# Replacements in a nanobody designed against a GIY-YIG domain protein

The target is a GIY-YIG domain-containing protein from a Puniceicoccaceae bacterium, and the sequence shown may be a single domain of it. The site spans one face of a helix, the neighboring strands and the C-terminal end of the chain. The binder is a 115-residue nanobody (VHH).

Target sequence: MSSYSQSGTWSVYIIRCADSTLYTGISTNVTRRFEEHTSSSPRSAKYLRGRTPLELIYAKEIGTQSEATIEERRIKALTKAQKLNLVAELS

Starting binder: QVQLVESGGGLVQAGGSLRLSCAASGFTSRSYVEYWYRQAPGKEREWVAAIVVGINLKEYADSVKGRFTISRDNAKNTVYLQMNSLKPEDTAVYYCYVNEGRRYWGQGTQVTVSA

The two are predicted to dock like this:
Amino acid sequence: MSSYSQSGTWSVYIIRCADSTLYTGISTNVTRRFEEHTSSSPRSAKYLRGRTPLELIYAKEIGTQSEATIEERRIKALTKAQKLNLVAELS
Amino acid sequence: QVQLVESGGGLVQAGGSLRLSCAASGFTSRSYVEYWYRQAPGKEREWVAAIVVGINLKEYADSVKGRFTISRDNAKNTVYLQMNSLKPEDTAVYYCYVNEGRRYWGQGTQVTVSA
Repeated sequence: MSSYSQSGTWSVYIIRCADSTLYTGISTNVTRRFEEHTSSSPRSAKYLRGRTPLELIYAKEIGTQSEATIEERRIKALTKAQKLNLVAELS
Repeated sequence: QVQLVESGGGLVQAGGSLRLSCAASGFTSRSYVEYWYRQAPGKEREWVAAIVVGINLKEYADSVKGRFTISRDNAKNTVYLQMNSLKPEDTAVYYCYVNEGRRYWGQGTQVTVSA
């Protein structure tokens, strides 16, 4: 069965920048979003431009956009140390 | 410098399987994302699948979900694309791709699926 039904399961992700700062985002396709960031495309986040090379260090499938947005806000409110603990717990 | 070499392409009947390989060398590699793209004659190059080295995240284009599986052999620094239940519309040149601040493409490997 299951011949379809892939509506946008949202993931949260964390990127480590060359200056060691951390960037949090959400996407339905994390690797495509990461390519946009690394290529400095018009769709890339302005914060990430000029902070290459980028490293994707965390990704977790969440669910709906609303659920992922809530998780994104929670992660953004964490300190750098807390974010790195989150990365370590997942791996 | 990063170098990518694809292999494993060939001719197969619809319903068949092939496994493509992308052997990589020259990475500065803390982490990177390895992508597979394909390009059919007269069409734009399209993304097929990706794997994130280091955290083992895998993603697929809708058109190949459930039929293709991406994986990695860390000891050989090689990424594989297992293609099952192949269809004529999967016919294309398949490329592996990495962006490590600079874009690197392999030479491509031809996959032809006959009806």

Residues are numbered sequentially along each chain, without an antibody numbering scheme. All structures and outcomes described here are computed, and none is measured. Every replacement is in the binder, and each mutant is made from, and compared with, the best design so far.

## Ala50→Val, Ile55→Tyr, Leu57→Phe and Gly101→Gln

The binder receives Ala50→Val, Ile55→Tyr and Leu57→Phe in CDR2, with Gly101→Gln in CDR3. The predicted outcome is a decline in binding.

Originally, Ala50 rests against target Thr31, Ile55 against target Ile57 and Tyr58, and Leu57 against target Val30, while Gly101 grazes target Thr38. The mutant cannot be placed reliably on the target. Every new side chain is larger, so crowding is plausible, but no single replacement can be blamed.

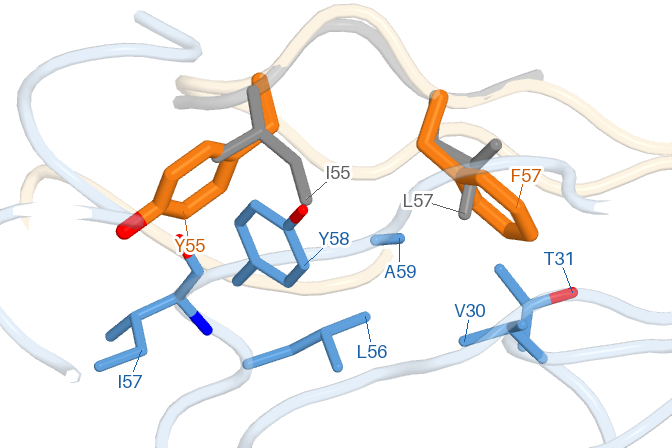
Ile55→Tyr and Leu57→Phe, overlaid on the earlier pose near target Val30, Ile57 and Tyr58, with old side chains gray, new ones orange and target residues blue. Only one of the repeated predictions is pictured each time, with dashes for its possible hydrogen bonds; the description keeps to bonds found in a majority of the models.

## Glu100→Ser

With Glu100→Ser in CDR3, predicted affinity for the target worsens.

Glu100 has no persistent contact with the target, yet the serine mutant has no dependable binding pose. The contacts do not explain this result.

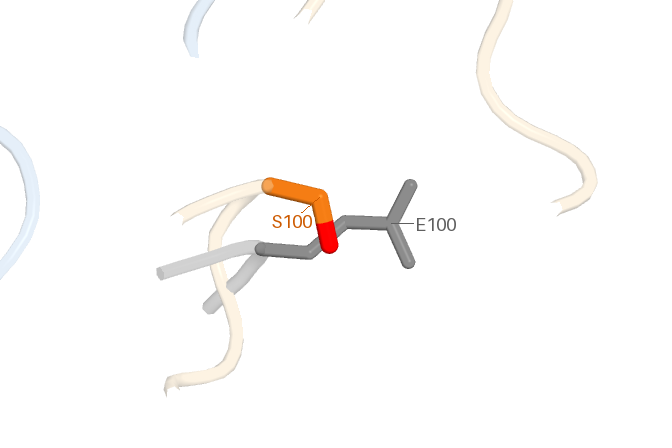
Glu100→Ser, overlaid on the earlier pose, with no target residue near enough to draw.

## Tyr35→Phe

Introducing Tyr35→Phe in CDR1 gives a decline in modelled binding.

Tyr35 lies against target Thr31 and Glu35 and hydrogen bonds to the Thr31 backbone. Phenylalanine keeps the ring but lacks the hydroxyl, and the pose becomes uncertain. This suggests that the hydrogen bond helps anchor the binder on the helix.

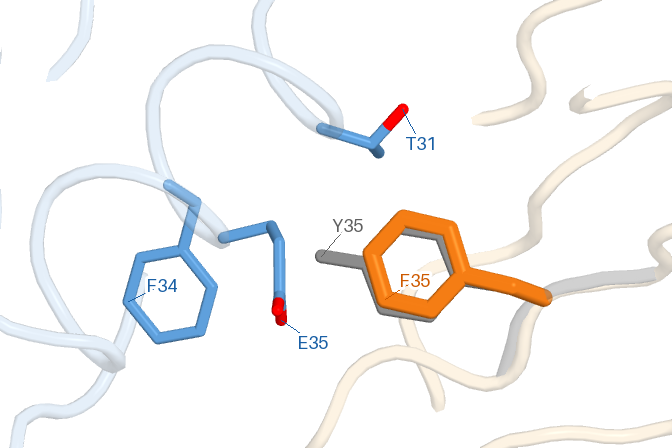
Tyr35→Phe, overlaid on the earlier pose beside target Thr31, Phe34 and Glu35.

## Val33→Gln

Val33→Gln is tried in CDR1, and binding drops, according to the model.

Val33 nestles against target Thr31 and Phe34, whereas the mutant finds no convincing placement. A longer, polar side chain probably suits this close, largely nonpolar contact less well than a compact hydrophobic one.

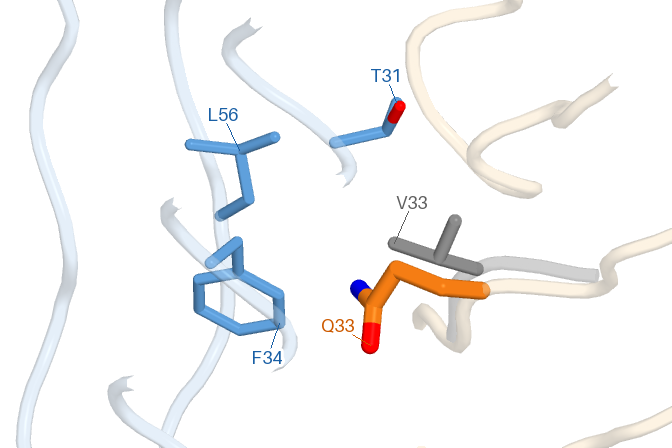
Val33→Gln with target Thr31, Phe34 and Leu56.

## Leu57→Ile

The replacement Leu57→Ile is made in CDR2. The computed outcome is weaker binding.

Leu57 contacts target Val30, and with isoleucine the complex is no longer modelled reliably. The two residues match in size and hydrophobicity, so shape may be responsible: isoleucine branches closer to the backbone.

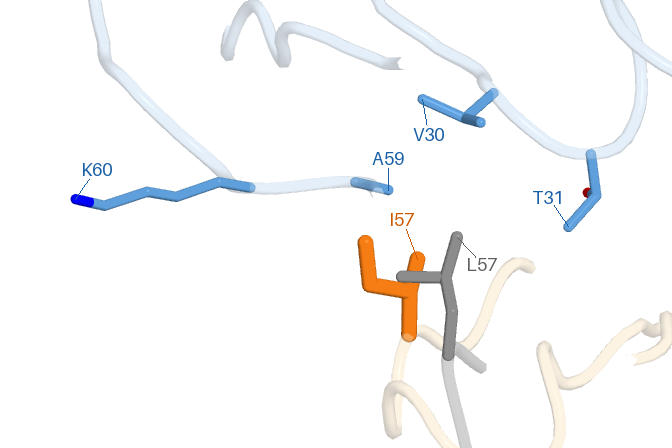
Leu57→Ile with target Val30, Thr31, Ala59 and Lys60.

## Ser31→Ala, Tyr35→Lys, Asn99→Tyr and Arg103→Tyr

Ser31→Ala and Tyr35→Lys in CDR1 are combined with Asn99→Tyr and Arg103→Tyr in CDR3. Predicted affinity worsens.

Ser31 only brushes target Glu55 and Leu56, but the other residues all form hydrogen bonds: Tyr35 to the target Thr31 backbone, Asn99 to target Glu35 and Ser39, and Arg103 to target Ser39. No trustworthy pose remains. Disruption of this polar network is a likely cause, although the individual effects cannot be separated.

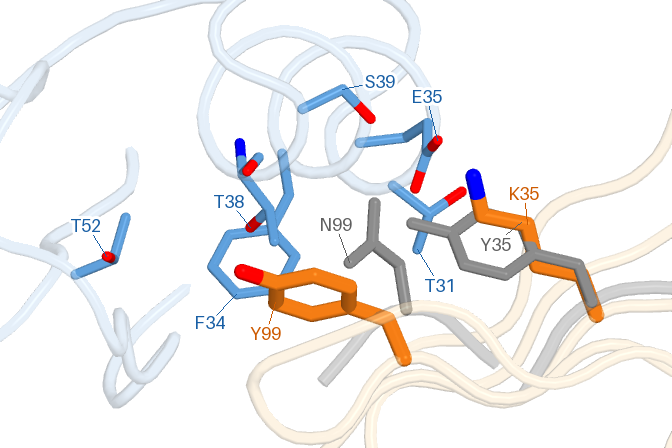
Tyr35→Lys and Asn99→Tyr, overlaid on the earlier pose near target Thr31, Glu35, Thr38 and Ser39.

## Ser31→His, Tyr35→Asn, Glu59→His and Asn99→Ser

Introducing Ser31→His, Tyr35→Asn, Glu59→His and Asn99→Ser across the three CDRs lowers expected binding.

Glu59, in CDR2, hydrogen bonds to the backbone of target Val30 and Thr31 and to the Thr31 side chain. A carboxylate suits the exposed amides at the start of a helix, and histidine is unlikely to imitate it. Tyr35 and Asn99 are also shortened, so the mutant's uncertain placement has several possible sources.

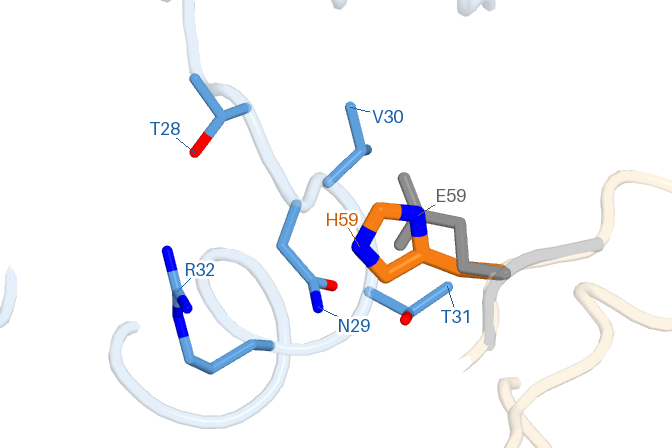
Glu59→His, overlaid on the earlier pose near target Asn29, Val30 and Thr31.

## Tyr97→Met

When Tyr97→Met is tried in CDR3, modelled binding drops.

Tyr97 both leans on target Glu35 and hydrogen bonds to it. Methionine offers neither a ring nor a donor for the carboxylate, which may be why the mutant has no well-defined pose.

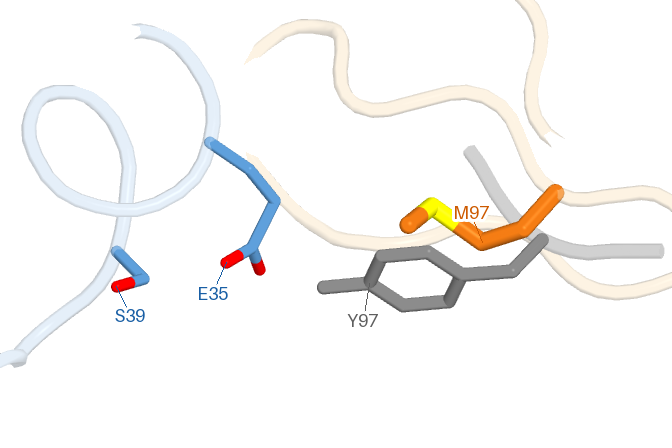
Tyr97→Met with target Glu35 and Ser39.

## Val33→Ser

The binder is altered by Val33→Ser in CDR1. The predicted outcome is a decline.

Valine's contacts with target Thr31 and Phe34 give way to an unreliable placement. Since small serine and long glutamine both do worse than valine, this position appears to prefer nonpolar surface.

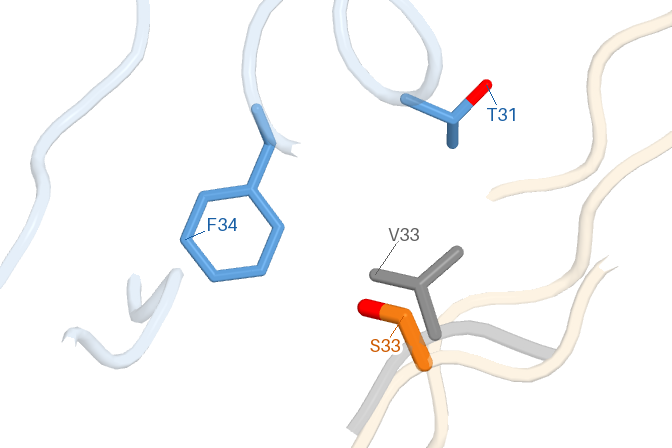
Val33→Ser with target Thr31 and Phe34.

## Ser31→Phe, Val52→Ile, Asn56→Gly and Glu100→Ser

With Ser31→Phe in CDR1, Val52→Ile and Asn56→Gly in CDR2, and Glu100→Ser in CDR3, predicted affinity improves.

Where Ser31 merely skimmed the target, Phe31 lies against its Glu55, Ile57 and Val87. Ile52 keeps valine's contact with target Leu56 and also reaches target Thr31. Position 56 remains out of steady contact, and Ser100 just grazes target Leu54. Elsewhere, Asn99 and Arg103 gain hydrogen bonds to target Thr38, Asn99 shifts its packing from target Glu35 to Phe34, and Leu57 loses its hold on target Val30.

Added hydrophobic contact is a reasonable explanation, but no replacement is isolated, and Glu100→Ser was unfavorable alone. All four are carried forward.

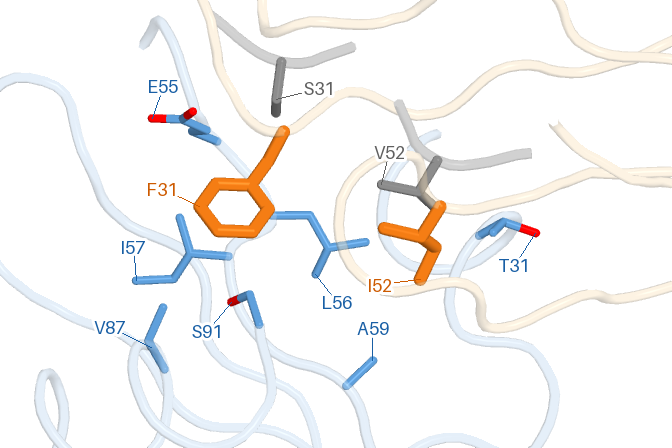
Ser31→Phe and Val52→Ile with target Thr31, Glu55, Leu56, Ile57 and Val87.

## Gly54→Leu

Introducing Gly54→Leu in CDR2 gives an improvement in computed binding.

Neither residue touches the target consistently, although binder Val33 gains a contact with target Leu56. The effect may be indirect, perhaps through the shape of the loop. Leu54 is retained.

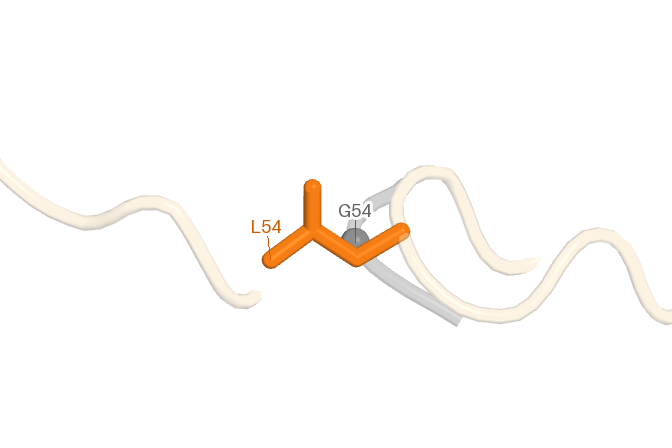
Gly54→Leu, with no target residue within drawing range.

## Leu54→Gln

Leu54→Gln is tried at the same CDR2 position, and binding falls sharply in the model.

Like leucine, glutamine makes no lasting contact with the target, so the contacts leave this large loss unexplained. The best design so far keeps Leu54.

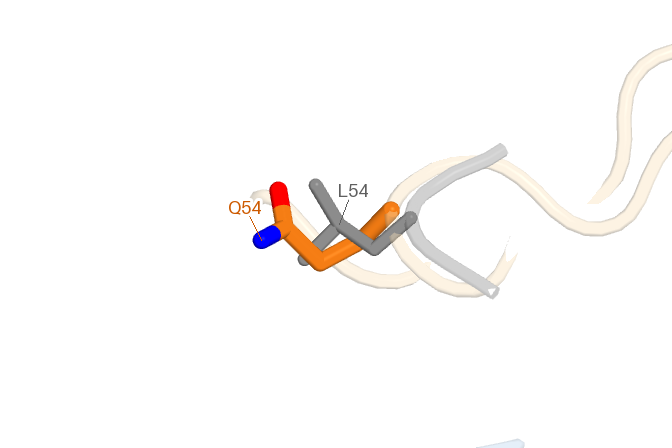
Leu54→Gln, with no target residue close enough to show.

## Leu57→Phe

The replacement Leu57→Phe is made in CDR2, this time alone. The predicted outcome is an improvement.

In this background Leu57 only skims target Ser11, Ala59 and Glu61, whereas Phe57 settles against target Ser11, Val30, Ala59 and Lys60. The broad ring apparently covers a surface that leucine scarcely reaches. Binder Trp47 and Glu59 gain packing with target Asn29 and Val30, respectively. Meanwhile Ile52 leaves target Val30, Glu59 loses packing with target Thr31, and Gly101 loses a backbone hydrogen bond to target Leu54.

Phe57 is carried forward. Its earlier appearance in a weaker mutant involved other replacements and a different background.

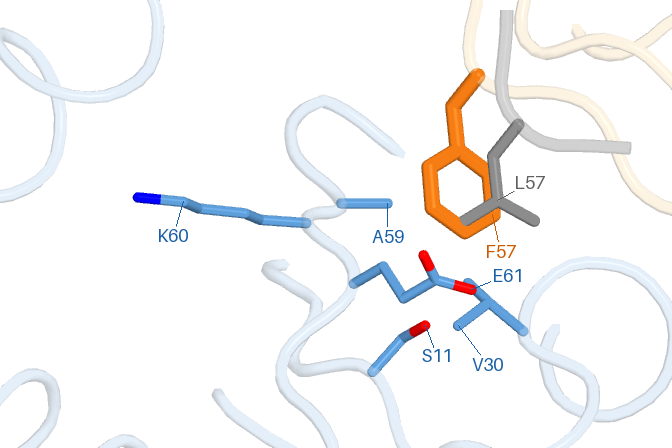
Leu57→Phe with target Ser11, Val30, Ala59, Lys60 and Glu61.

## Ile52→Leu, Leu54→Ser, Asn99→Thr and Arg103→Leu

Ile52→Leu and Leu54→Ser in CDR2 are combined with Asn99→Thr and Arg103→Leu in CDR3. Predicted affinity worsens.

Leu52 preserves the contact with target Leu56, and Ser54 gives up only a faint touch on target Ser91. Thr99, however, lacks asparagine's hydrogen bonds to target Glu35 and Thr38. Leu103 has no steady contact, where arginine formed a salt bridge with target Glu35 and a hydrogen bond to Thr38. These polar losses probably outweigh new contacts from binder Arg30, Tyr37 and Trp47 to target Ser91, Glu35 and Arg32, respectively.

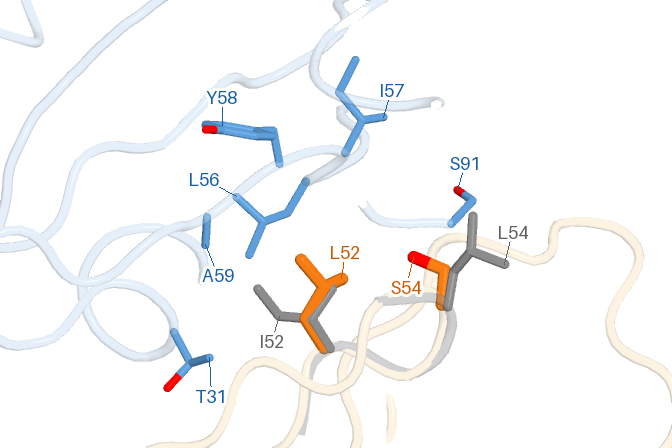
Ile52→Leu and Leu54→Ser with target Thr31, Leu56, Ile57 and Ser91.

## Tyr35→Val, Leu54→Met, Asn99→Val and Gly101→Asn

Introducing Tyr35→Val, Leu54→Met, Asn99→Val and Gly101→Asn across the three CDRs gives a decline in expected binding.

Val35 loses tyrosine's contacts with target Thr31 and Glu35. Val99 fits against target Phe34, Glu35 and Thr38, but its side chain cannot hydrogen bond. Met54 makes no steady contact, and Val33 parts from target Leu56. There are gains, with Asn101 meeting target Pro53, Ile55 meeting target Ile57 and Tyr37 bonding to target Glu35, but they seem insufficient to replace the hydrogen bonds lost along the helix.

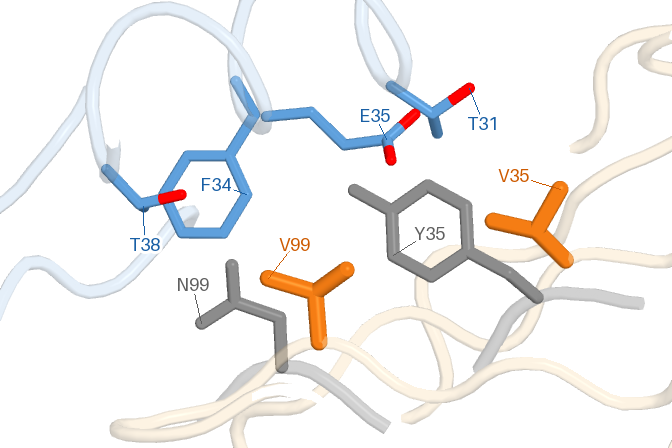
Asn99→Val and Tyr35→Val with target Thr31, Phe34, Glu35 and Thr38.

## Ile52→Tyr

When Ile52→Tyr is tried in CDR2, modelled binding drops steeply.

Ile52 sits against target Leu56, and the tyrosine mutant cannot be positioned with any certainty. Valine, isoleucine and leucine all make this contact, which suggests room for an aliphatic side chain but not for a bulky ring.

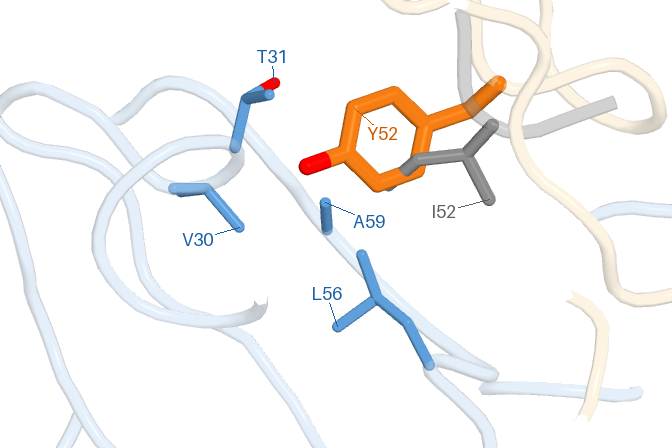
Ile52→Tyr with target Val30, Thr31, Leu56 and Ala59.

## Phe31→Asp, Leu54→Tyr, Ile55→Met and Ser100→Leu

The binder receives Phe31→Asp, Leu54→Tyr, Ile55→Met and Ser100→Leu, spread over the three CDRs. The predicted outcome is a large decline.

Beforehand, Phe31 contacts target Arg16, Glu55, Ile57 and Val87, and Ile55 contacts target Tyr58, Ala59 and Leu90, while Leu54 and Ser100 are peripheral. The mutant has no credible pose. Aspartate would put a negative charge beside hydrophobic residues and target Glu55, making it a plausible but unproven cause.

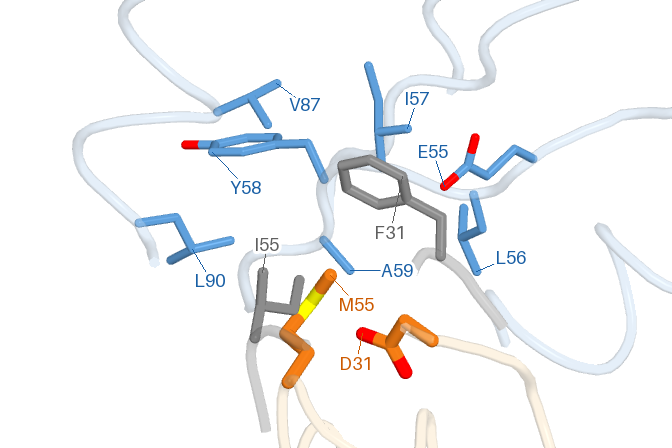
Ile55→Met and Phe31→Asp with target Glu55, Ile57, Tyr58, Val87 and Leu90.

## Leu54→Gly, Ile55→Thr, Lys58→Thr and Arg102→Gly

With Leu54→Gly, Ile55→Thr and Lys58→Thr in CDR2 and Arg102→Gly in CDR3, predicted affinity improves.

Gly54, like leucine, only brushes target Ser91. Thr55 trades isoleucine's contacts with target Tyr58, Ala59 and Leu90 for one with target Ile57, and Phe31 loses its packing against target Glu55. Positions 58 and 102 lack steady contacts before and after. The contacts do not account for the gain, and the return to glycine cannot be credited, since leucine was previously favored over it. All four replacements are kept.

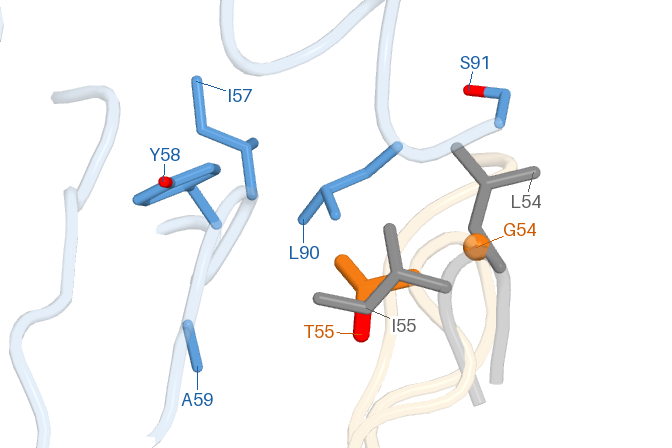
Ile55→Thr and Leu54→Gly with target Ile57, Tyr58, Ala59, Leu90 and Ser91.

## The resulting design

That mutant is the best overall, with a confidently modelled interface and far better predicted binding than the starting design. It carries Ser31→Phe, Val52→Ile, Ile55→Thr, Asn56→Gly, Leu57→Phe, Lys58→Thr, Glu100→Ser and Arg102→Gly, while position 54 is glycine again.

Final binder: QVQLVESGGGLVQAGGSLRLSCAASGFTSRFYVEYWYRQAPGKEREWVAAIIVGTGFTEYADSVKGRFTISRDNAKNTVYLQMNSLKPEDTAVYYCYVNSGGRYWGQGTQVTVSA

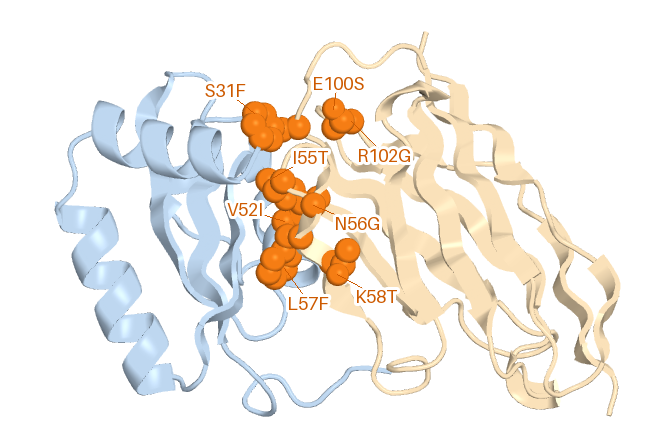
The whole final complex, with the target pale blue, the binder pale orange and side chains that differ from the start as orange spheres.

## What the target wants from a binder

Along the target helix, the predictions favor precisely placed polar groups. Binder Glu59 bonds to the Val30 and Thr31 backbone, Tyr35 to Thr31 and Glu35, and Tyr97 to Glu35. Binder Asn99 and Arg103 engage target Glu35 and Thr38, the arginine adding a salt bridge. The two tyrosines are supported by single replacements, the others only by combined ones.

Beside this network, the predictions favor hydrophobic side chains of suitable size. Binder position 33 suits a compact valine against target Thr31, Phe34 and Leu56, and position 52 an aliphatic residue against target Leu56. Phenylalanine at 57 covers target Val30 and the adjoining strands. Phenylalanine at 31 reaches target Ile57 and Val87, although its benefit is never isolated.

The models disfavor removing hydrogen bonds to the helix, polar residues at binder position 33, tyrosine at 52, glutamine at 54 and isoleucine at 57. Positions 54 and 100 alter predicted binding with little direct contact, so replacements there are best judged in the background where they will be used.